Our starting design is an 81-residue minibinder, and it sits with one face of its β-sheet against a cyanobacterial transferase hexapeptide repeat protein.

Target: MSTASYWTSPDFSQAAFIAANAVVMGSVNIAAGVSIWYGAVVRADVERIEIGECTNIQDGAILHGDPGFPTILEDHVTVGHRAVVHSAYIERGSLIGIGAVILDGVRVGAGSIIGAGAVVTKNIPPLSLVVGVPGKVLRQLTEAEAAELIEHAKRYQKLALVHAGKGTDIGFSKS

Starting design: GLAIAEVNYRNPKTGKNYLLAMVAKDYEDMPDKAEIYVIDEDDDEPIYISVSKDFDEDALLEYVGDEDAVKALKELMRMVS

The predicted pose of the binder on its target:
Amino acid sequence: MSTASYWTSPDFSQAAFIAANAVVMGSVNIAAGVSIWYGAVVRADVERIEIGECTNIQDGAILHGDPGFPTILEDHVTVGHRAVVHSAYIERGSLIGIGAVILDGVRVGAGSIIGAGAVVTKNIPPLSLVVGVPGKVLRQLTEAEAAELIEHAKRYQKLALVHAGKGTDIGFSKS
Amino acid sequence: GLAIAEVNYRNPKTGKNYLLAMVAKDYEDMPDKAEIYVIDEDDDEPIYISVSKDFDEDALLEYVGDEDAVKALKELMRMVS
């Protein structure tokens, strides 16, 4: 309980899983099937954050934004471990790689992969494979590659339900 | 998912930076079935080099114009084998 809270708590009722040690505060809109993993920080203290259906925010990832520039994630987005998305718009199905950084004002087009550790400073067209610092588009993804991103988010939702005690389907094969 | 391997390379003679990247369906396909990309820092479009089992080093040198970049790419290929 926080009787001195300046912000109202987000509505977690539709989420698949919110880790107990995640910090999720302020004006956060959380759609159905969303998962927010261990040690993640979603801080909507000076501007809103929107998280679309079945989007997963992995361990230690950080979402924040400055006034006037909300961070918005469409549905089936994956924000990889320790990734940072700040004042950016991530379109449907895109995967933000482990440790990648998406900076203010960037729009990542639908069905894109941002490679691990990339720092993205410019808008990314749909269906892009991006790597490096600064991020560069290597090529366009195929339809099969883009479809797999959606399936990956669905597998994460299944795993999230297990962590929430609501299922037994881990969603991933052991190697 | 996609398997991606990359290295940043700086040409010591010109100081120009390149991103050298390989992409395959999975790591077991590297390097024989990998796509190879070379991107210099001033360009937005990569030079794409389709890789077969018999990778053509002379063609890479012609596109990049830099023996040290070819060496860096060969080392990347060895590392993922």

From the binder's first two strands, I4 and L19 rest on target V131, and V23 on target L129. On the third, E35 and Y37 meet target R139, while I39 lies against target K136 and L138. In the following loop, the backbones of E41 and D43 hydrogen-bond to K136, and P46 touches L138. Near the binder's N-terminus, L2 reaches target I113, L129 and E145.

Every structure here, and every effect of a sequence change, is computed rather than measured.

## Round 1: L19Q+Y37L

We begin with binder L19, which rests on target V131, and Y37, which lies against target L138 and hydrogen-bonds to R139. Together the changes are predicted to be strongly deleterious, and the variant cannot be placed reliably. Either a polar group beside V131 or the missing aromatic ring could be responsible.

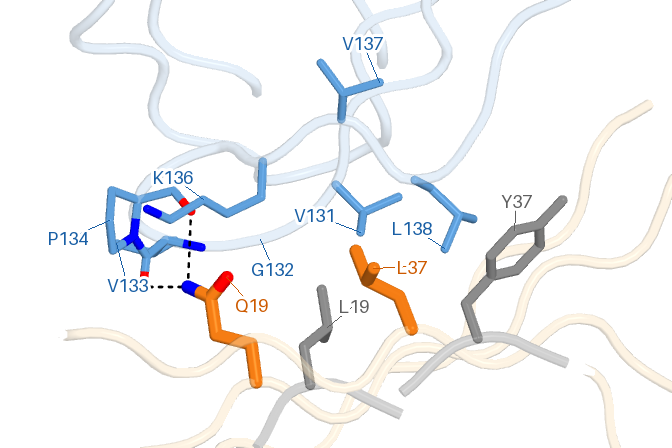
L19Q+Y37L near target V131, K136 and L138, with old side chains gray, new ones orange and target residues blue. These views use one predicted model apiece and draw its polar contacts as dashes; the text counts only contacts that most of the models share.

## Round 2: D43S

Binder D43 hydrogen-bonds through its backbone to target K136. With serine there, predicted binding is weaker and the placement is uncertain. Serine has the same backbone, so the cause may be a shift in the loop or less negative charge near the lysine.

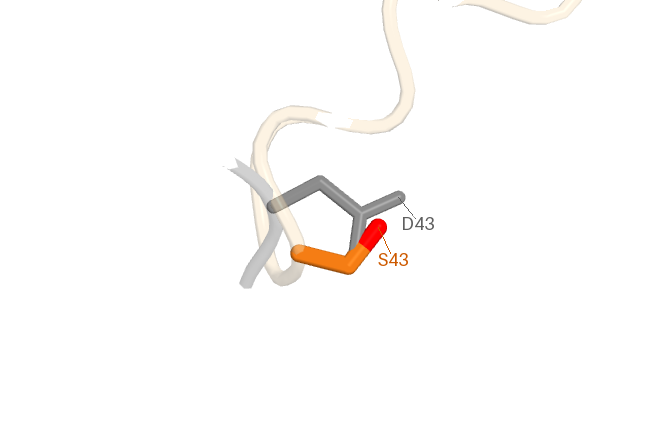
D43S, with no target residue close enough to draw.

## Round 3: L19M+Y37D

Now methionine replaces the leucine on target V131, and aspartate the tyrosine on target L138 and R139. This variant ranks far lower than the starting design, with no dependable binding geometry. Aspartate could in principle pair with R139 but offers L138 little nonpolar surface; methionine's share is unknown.

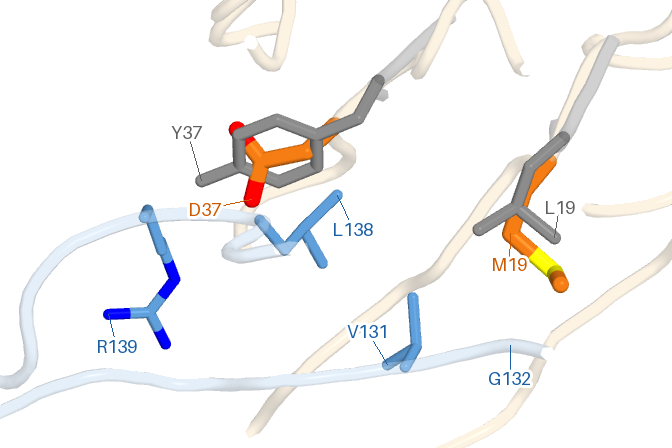
L19M+Y37D beside target V131, G132, L138 and R139.

## Round 4: M22A

Binder M22, on the second strand, has no lasting contact with the target. Trimming it to alanine is predicted to be beneficial, and this becomes the running best. A22 makes no steady contact either, and binder L2 leaves target I113, so the contacts do not explain the gain.

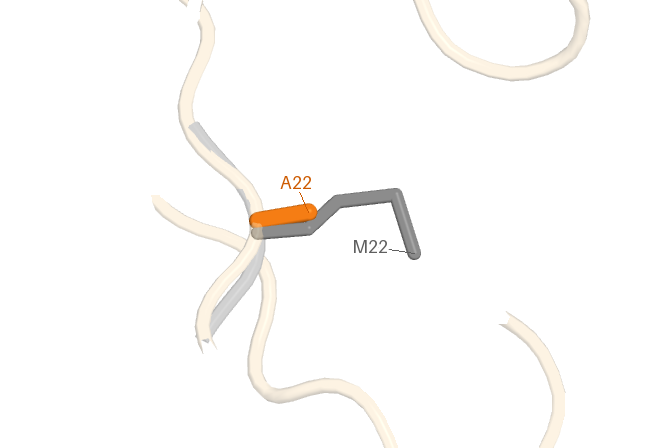
M22A, with no target residue within drawing range.

## Round 5: E6D+M79E

Binder E6 grazes target A116, V131 and G132, while M79, in the second helix, has no regular partner on the target. The pair ranks higher, and both changes are carried forward. D6 still brushes V131 and G132, and E79 stays unengaged. A shorter side chain may fit better at position 6, but we cannot separate the two effects.

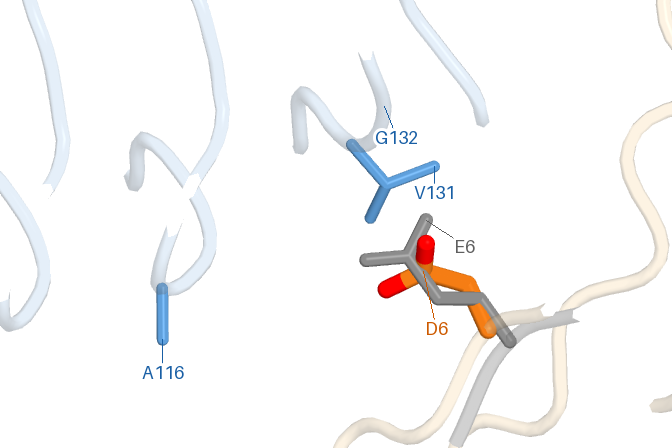
E6D near target A116, V131 and G132.

## Round 6: Y48Q

Y48 sits on the binder's fourth strand, without steady target contact. Glutamine here is predicted to be harmful. It finds no partner either, and binder L2 loses target L129. Perhaps the tyrosine helps hold the sheet in shape.

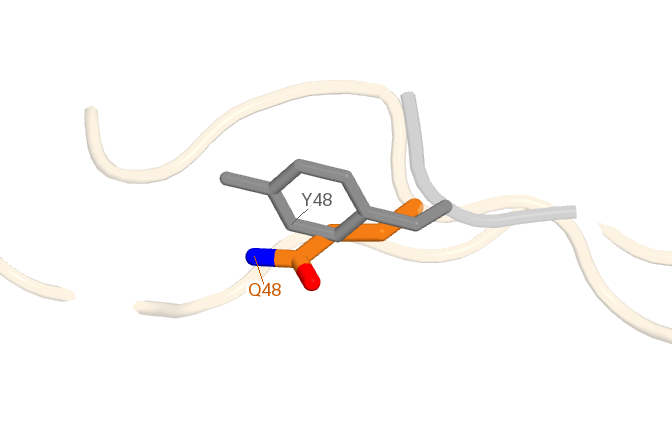
Y48Q, with no target residue near enough to show.

## Round 7: Y37V

This time binder Y37, lying against target L138 and R139, changes alone. Predicted binding is much weaker, and the complex has no reliable arrangement. Valine suits a strand, but probably cannot span the leucine and the arginine as a broad ring does. Losing this tyrosine could be enough to account for rounds 1 and 3.

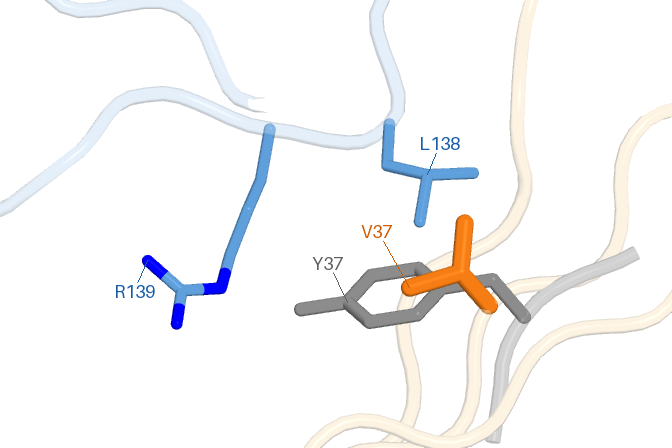
Y37V facing target L138 and R139.

## Round 8: K16E

Here the charge is reversed at binder K16, which does not consistently touch the target. The change is predicted to be neutral, and the running best keeps its lysine. E16 gains no contact. The backbone bond from binder D43 to target K136 disappears, suggesting that this bond is dispensable.

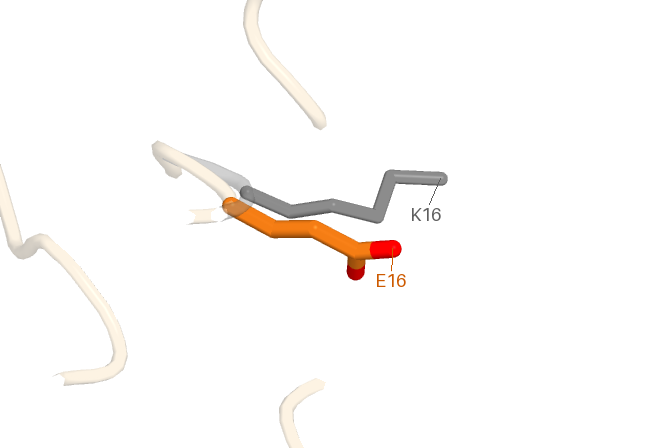
K16E, with no target residue in drawing distance.

## Round 9: A21K

Binder A21, on the second strand, nestles against target L138 in the running best. Lysine is predicted to be severely damaging, leaving the binder without a clear position. A long, charged side chain probably cannot fit this close, nonpolar contact.

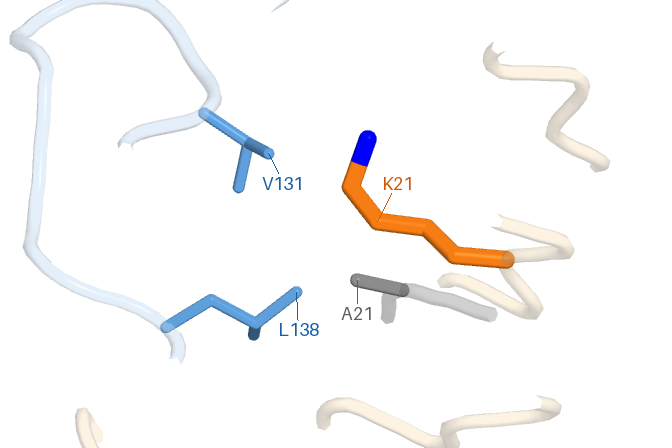
A21K beside target V131 and L138.

## Round 10: I4V+Y37R

Binder I4 now only skims target I113, L129 and V131, while Y37 lies against L138 and R139. The double change ranks far below the running best and cannot be positioned with confidence. The ring is missing again, and the new arginine may also repel R139. We learn little about V4 itself.

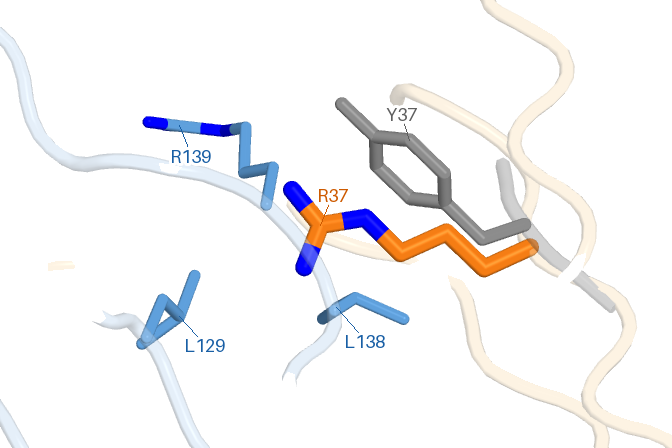
Y37R, laid onto the earlier design's pose, with target L129, L138 and R139.

## Round 11: V23N+D44A

Binder V23 rests on target L129, and D44 forms a salt bridge with target K136 in the running best. Replacing both is predicted to be very harmful, and no trustworthy placement emerges. Asparagine is a polar partner for a leucine, and alanine cannot form a salt bridge, so either could contribute.

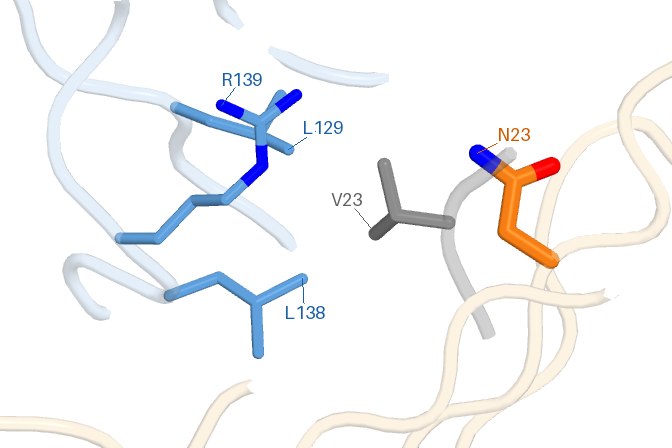
V23N near target L129, L138 and R139.

## Round 12: I39E+D43Y

Both binder residues meet target K136, I39 by packing and D43 through its backbone. Predicted binding becomes far weaker, with the geometry unresolved. Glutamate might seem a natural partner for lysine, but position 39 may need to cover the lysine's hydrocarbon stem. Losing D43, already unfavorable in round 2, could also be the cause.

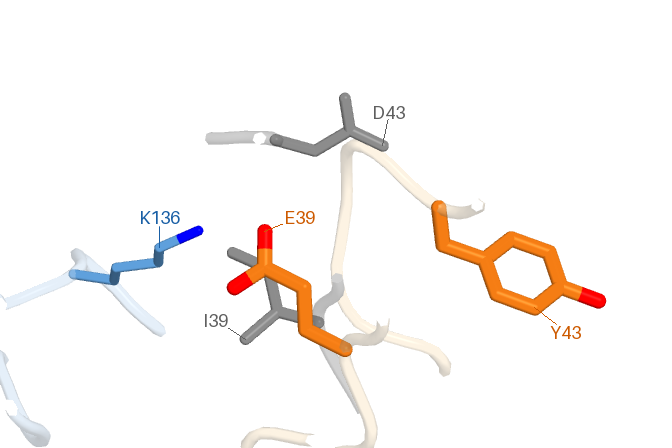
I39E+D43Y around target K136.

## Round 13: E35R+D44R

Binder E35 forms a salt bridge with target R139, as D44 does with K136. Turning both into arginine is predicted to be highly deleterious, and the binder's placement becomes unclear. The likely reason is that attraction turns into repulsion, though we cannot apportion the loss.

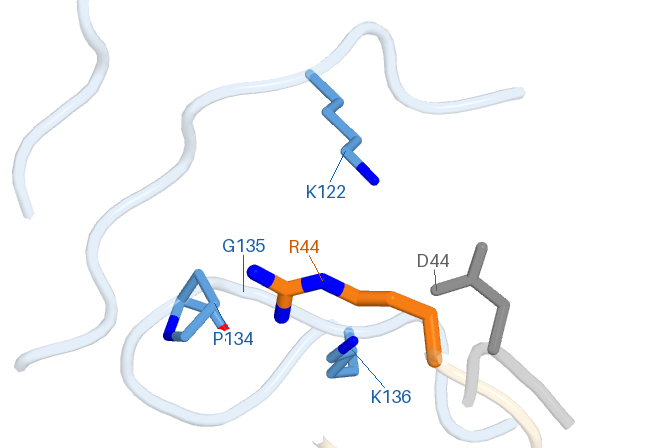
D44R, laid onto the earlier design's pose, with target K122, P134 and K136.

## Round 14: L2V+D42E+P46A

Binder L2 touches target L129 and E145, P46 touches L138, and D42 has no stable partner. The combination ranks lower. V2 contacts I113 instead, A46 still meets L138, and E42 remains unengaged. Valine's shorter reach or a looser loop without proline might explain it.

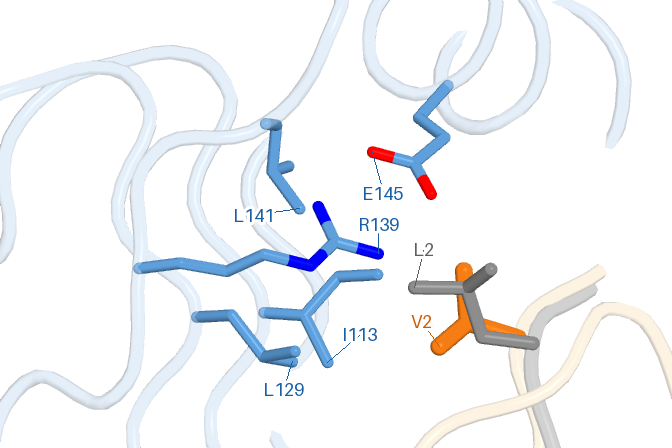
L2V among target I113, L129, R139, L141 and E145.

## Round 15: Y27A+I39V+F55L

Binder I39 lies against target K136, while the loop residues Y27 and F55 make no sustained target contact. The set is predicted to be advantageous, and all three changes enter the running best. V39 keeps the contact with K136, and A27 and L55 add none. The contacts leave the gain unexplained, but valine evidently fits here.

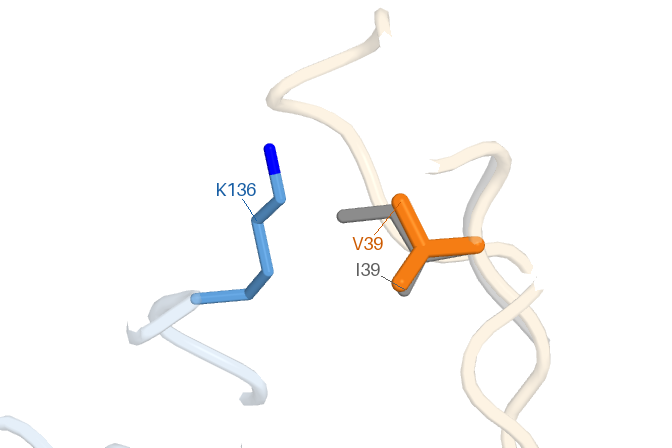
I39V against target K136.

## Round 16: L19I+V80A

Binder L19 by now touches target V131, G132 and K136, whereas V80, in the second helix, has no persistent contact. Predicted binding is stronger, so we keep both changes. I19 holds G132 and K136 but leaves V131, and A80 stays unengaged.

Elsewhere, binder N8 gains a hydrogen bond to the backbone of target V133, E41 settles against target P134, and D44 loses a salt bridge with target K122. Isoleucine's branching may reseat the sheet against this target loop, although V80A could contribute too.

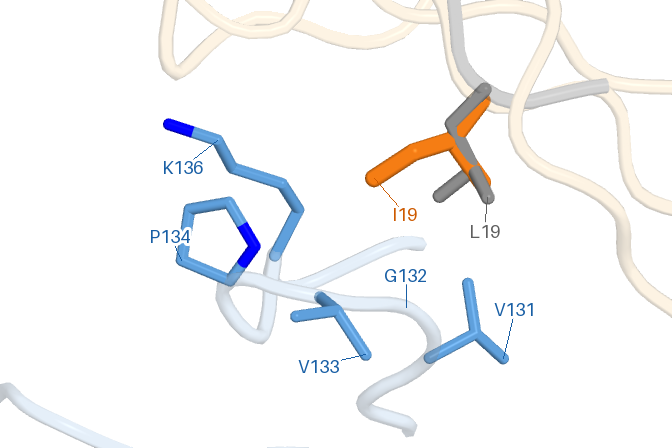
L19I beside target V131, G132, V133, P134 and K136.

## Round 17: D6L

Binder D6 now rests on target V131. Putting leucine there is predicted to be very damaging. L6 still meets V131 and binder L2 regains target I113, but I4 loses L129, I19 loses K136, and N8's bond to V133 disappears. A bulky nonpolar group may displace the sheet, even though leucine looks a natural match for valine.

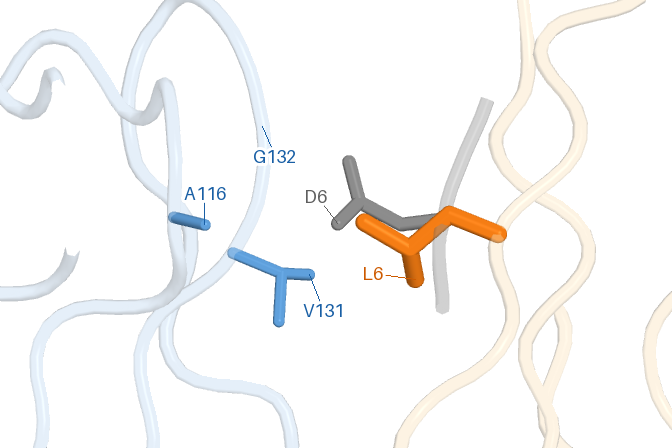
D6L near target A116, V131 and G132.

## Round 18: D44Q

Binder D44 retains its salt bridge with target K136. With glutamine in its place, the design ranks lower. Q44 makes no lasting contact, which suggests that the negative charge matters, in keeping with rounds 11 and 13.

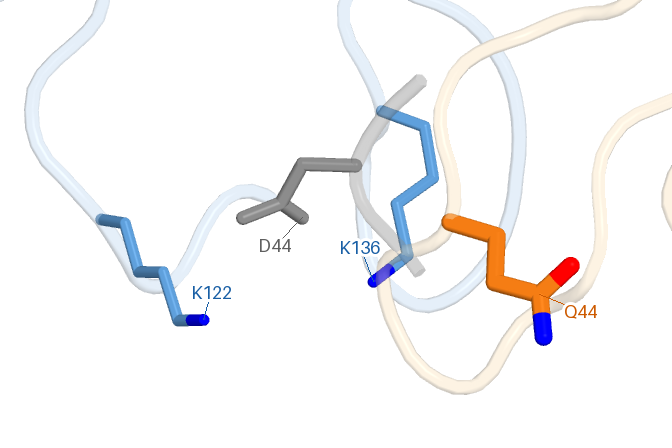
D44Q near target K122 and K136.

## What this target wants

The overall best is the design from round 16, carrying E6D+L19I+M22A+Y27A+I39V+F55L+M79E+V80A. It ranks far higher than the start, and its interface is predicted with confidence.

Final design: GLAIADVNYRNPKTGKNYILAAVAKDAEDMPDKAEIYVVDEDDDEPIYISVSKDLDEDALLEYVGDEDAVKALKELMREAS

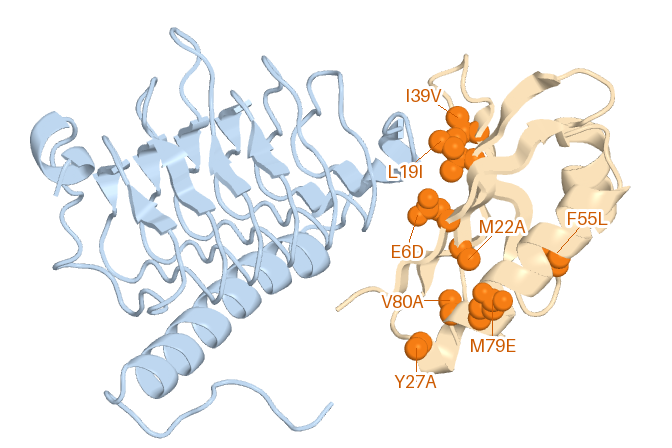
The final complex, with the target pale blue, the binder pale orange and side chains that differ from the start as orange spheres.

The predictions favor a largely nonpolar sheet face on the binder. At its center, tyrosine at 37 spans target L138 and R139, and a small alanine at 21 fits against L138, with P46 alongside. Branched nonpolar residues at 4 and 23 meet target L129, and those at 19 and 39 cover K136, although these four positions were only changed in combination with others.

Around that face, the predictions favor acidic binder residues: D44 for target K136, D43 in the same loop and, less certainly, E35 for R139. The final model also has a short aspartate at 6 against target V131, with N8 and the backbone of E41 hydrogen-bonding to V133 and K136.

They argue against giving up the tyrosine at 37, putting lysine at 21 or leucine at 6, and removing negative charge opposite the target's basic residues. Positions without target contacts also deserve care: alanine at 22 is predicted to be helpful, and glutamine at 48 harmful.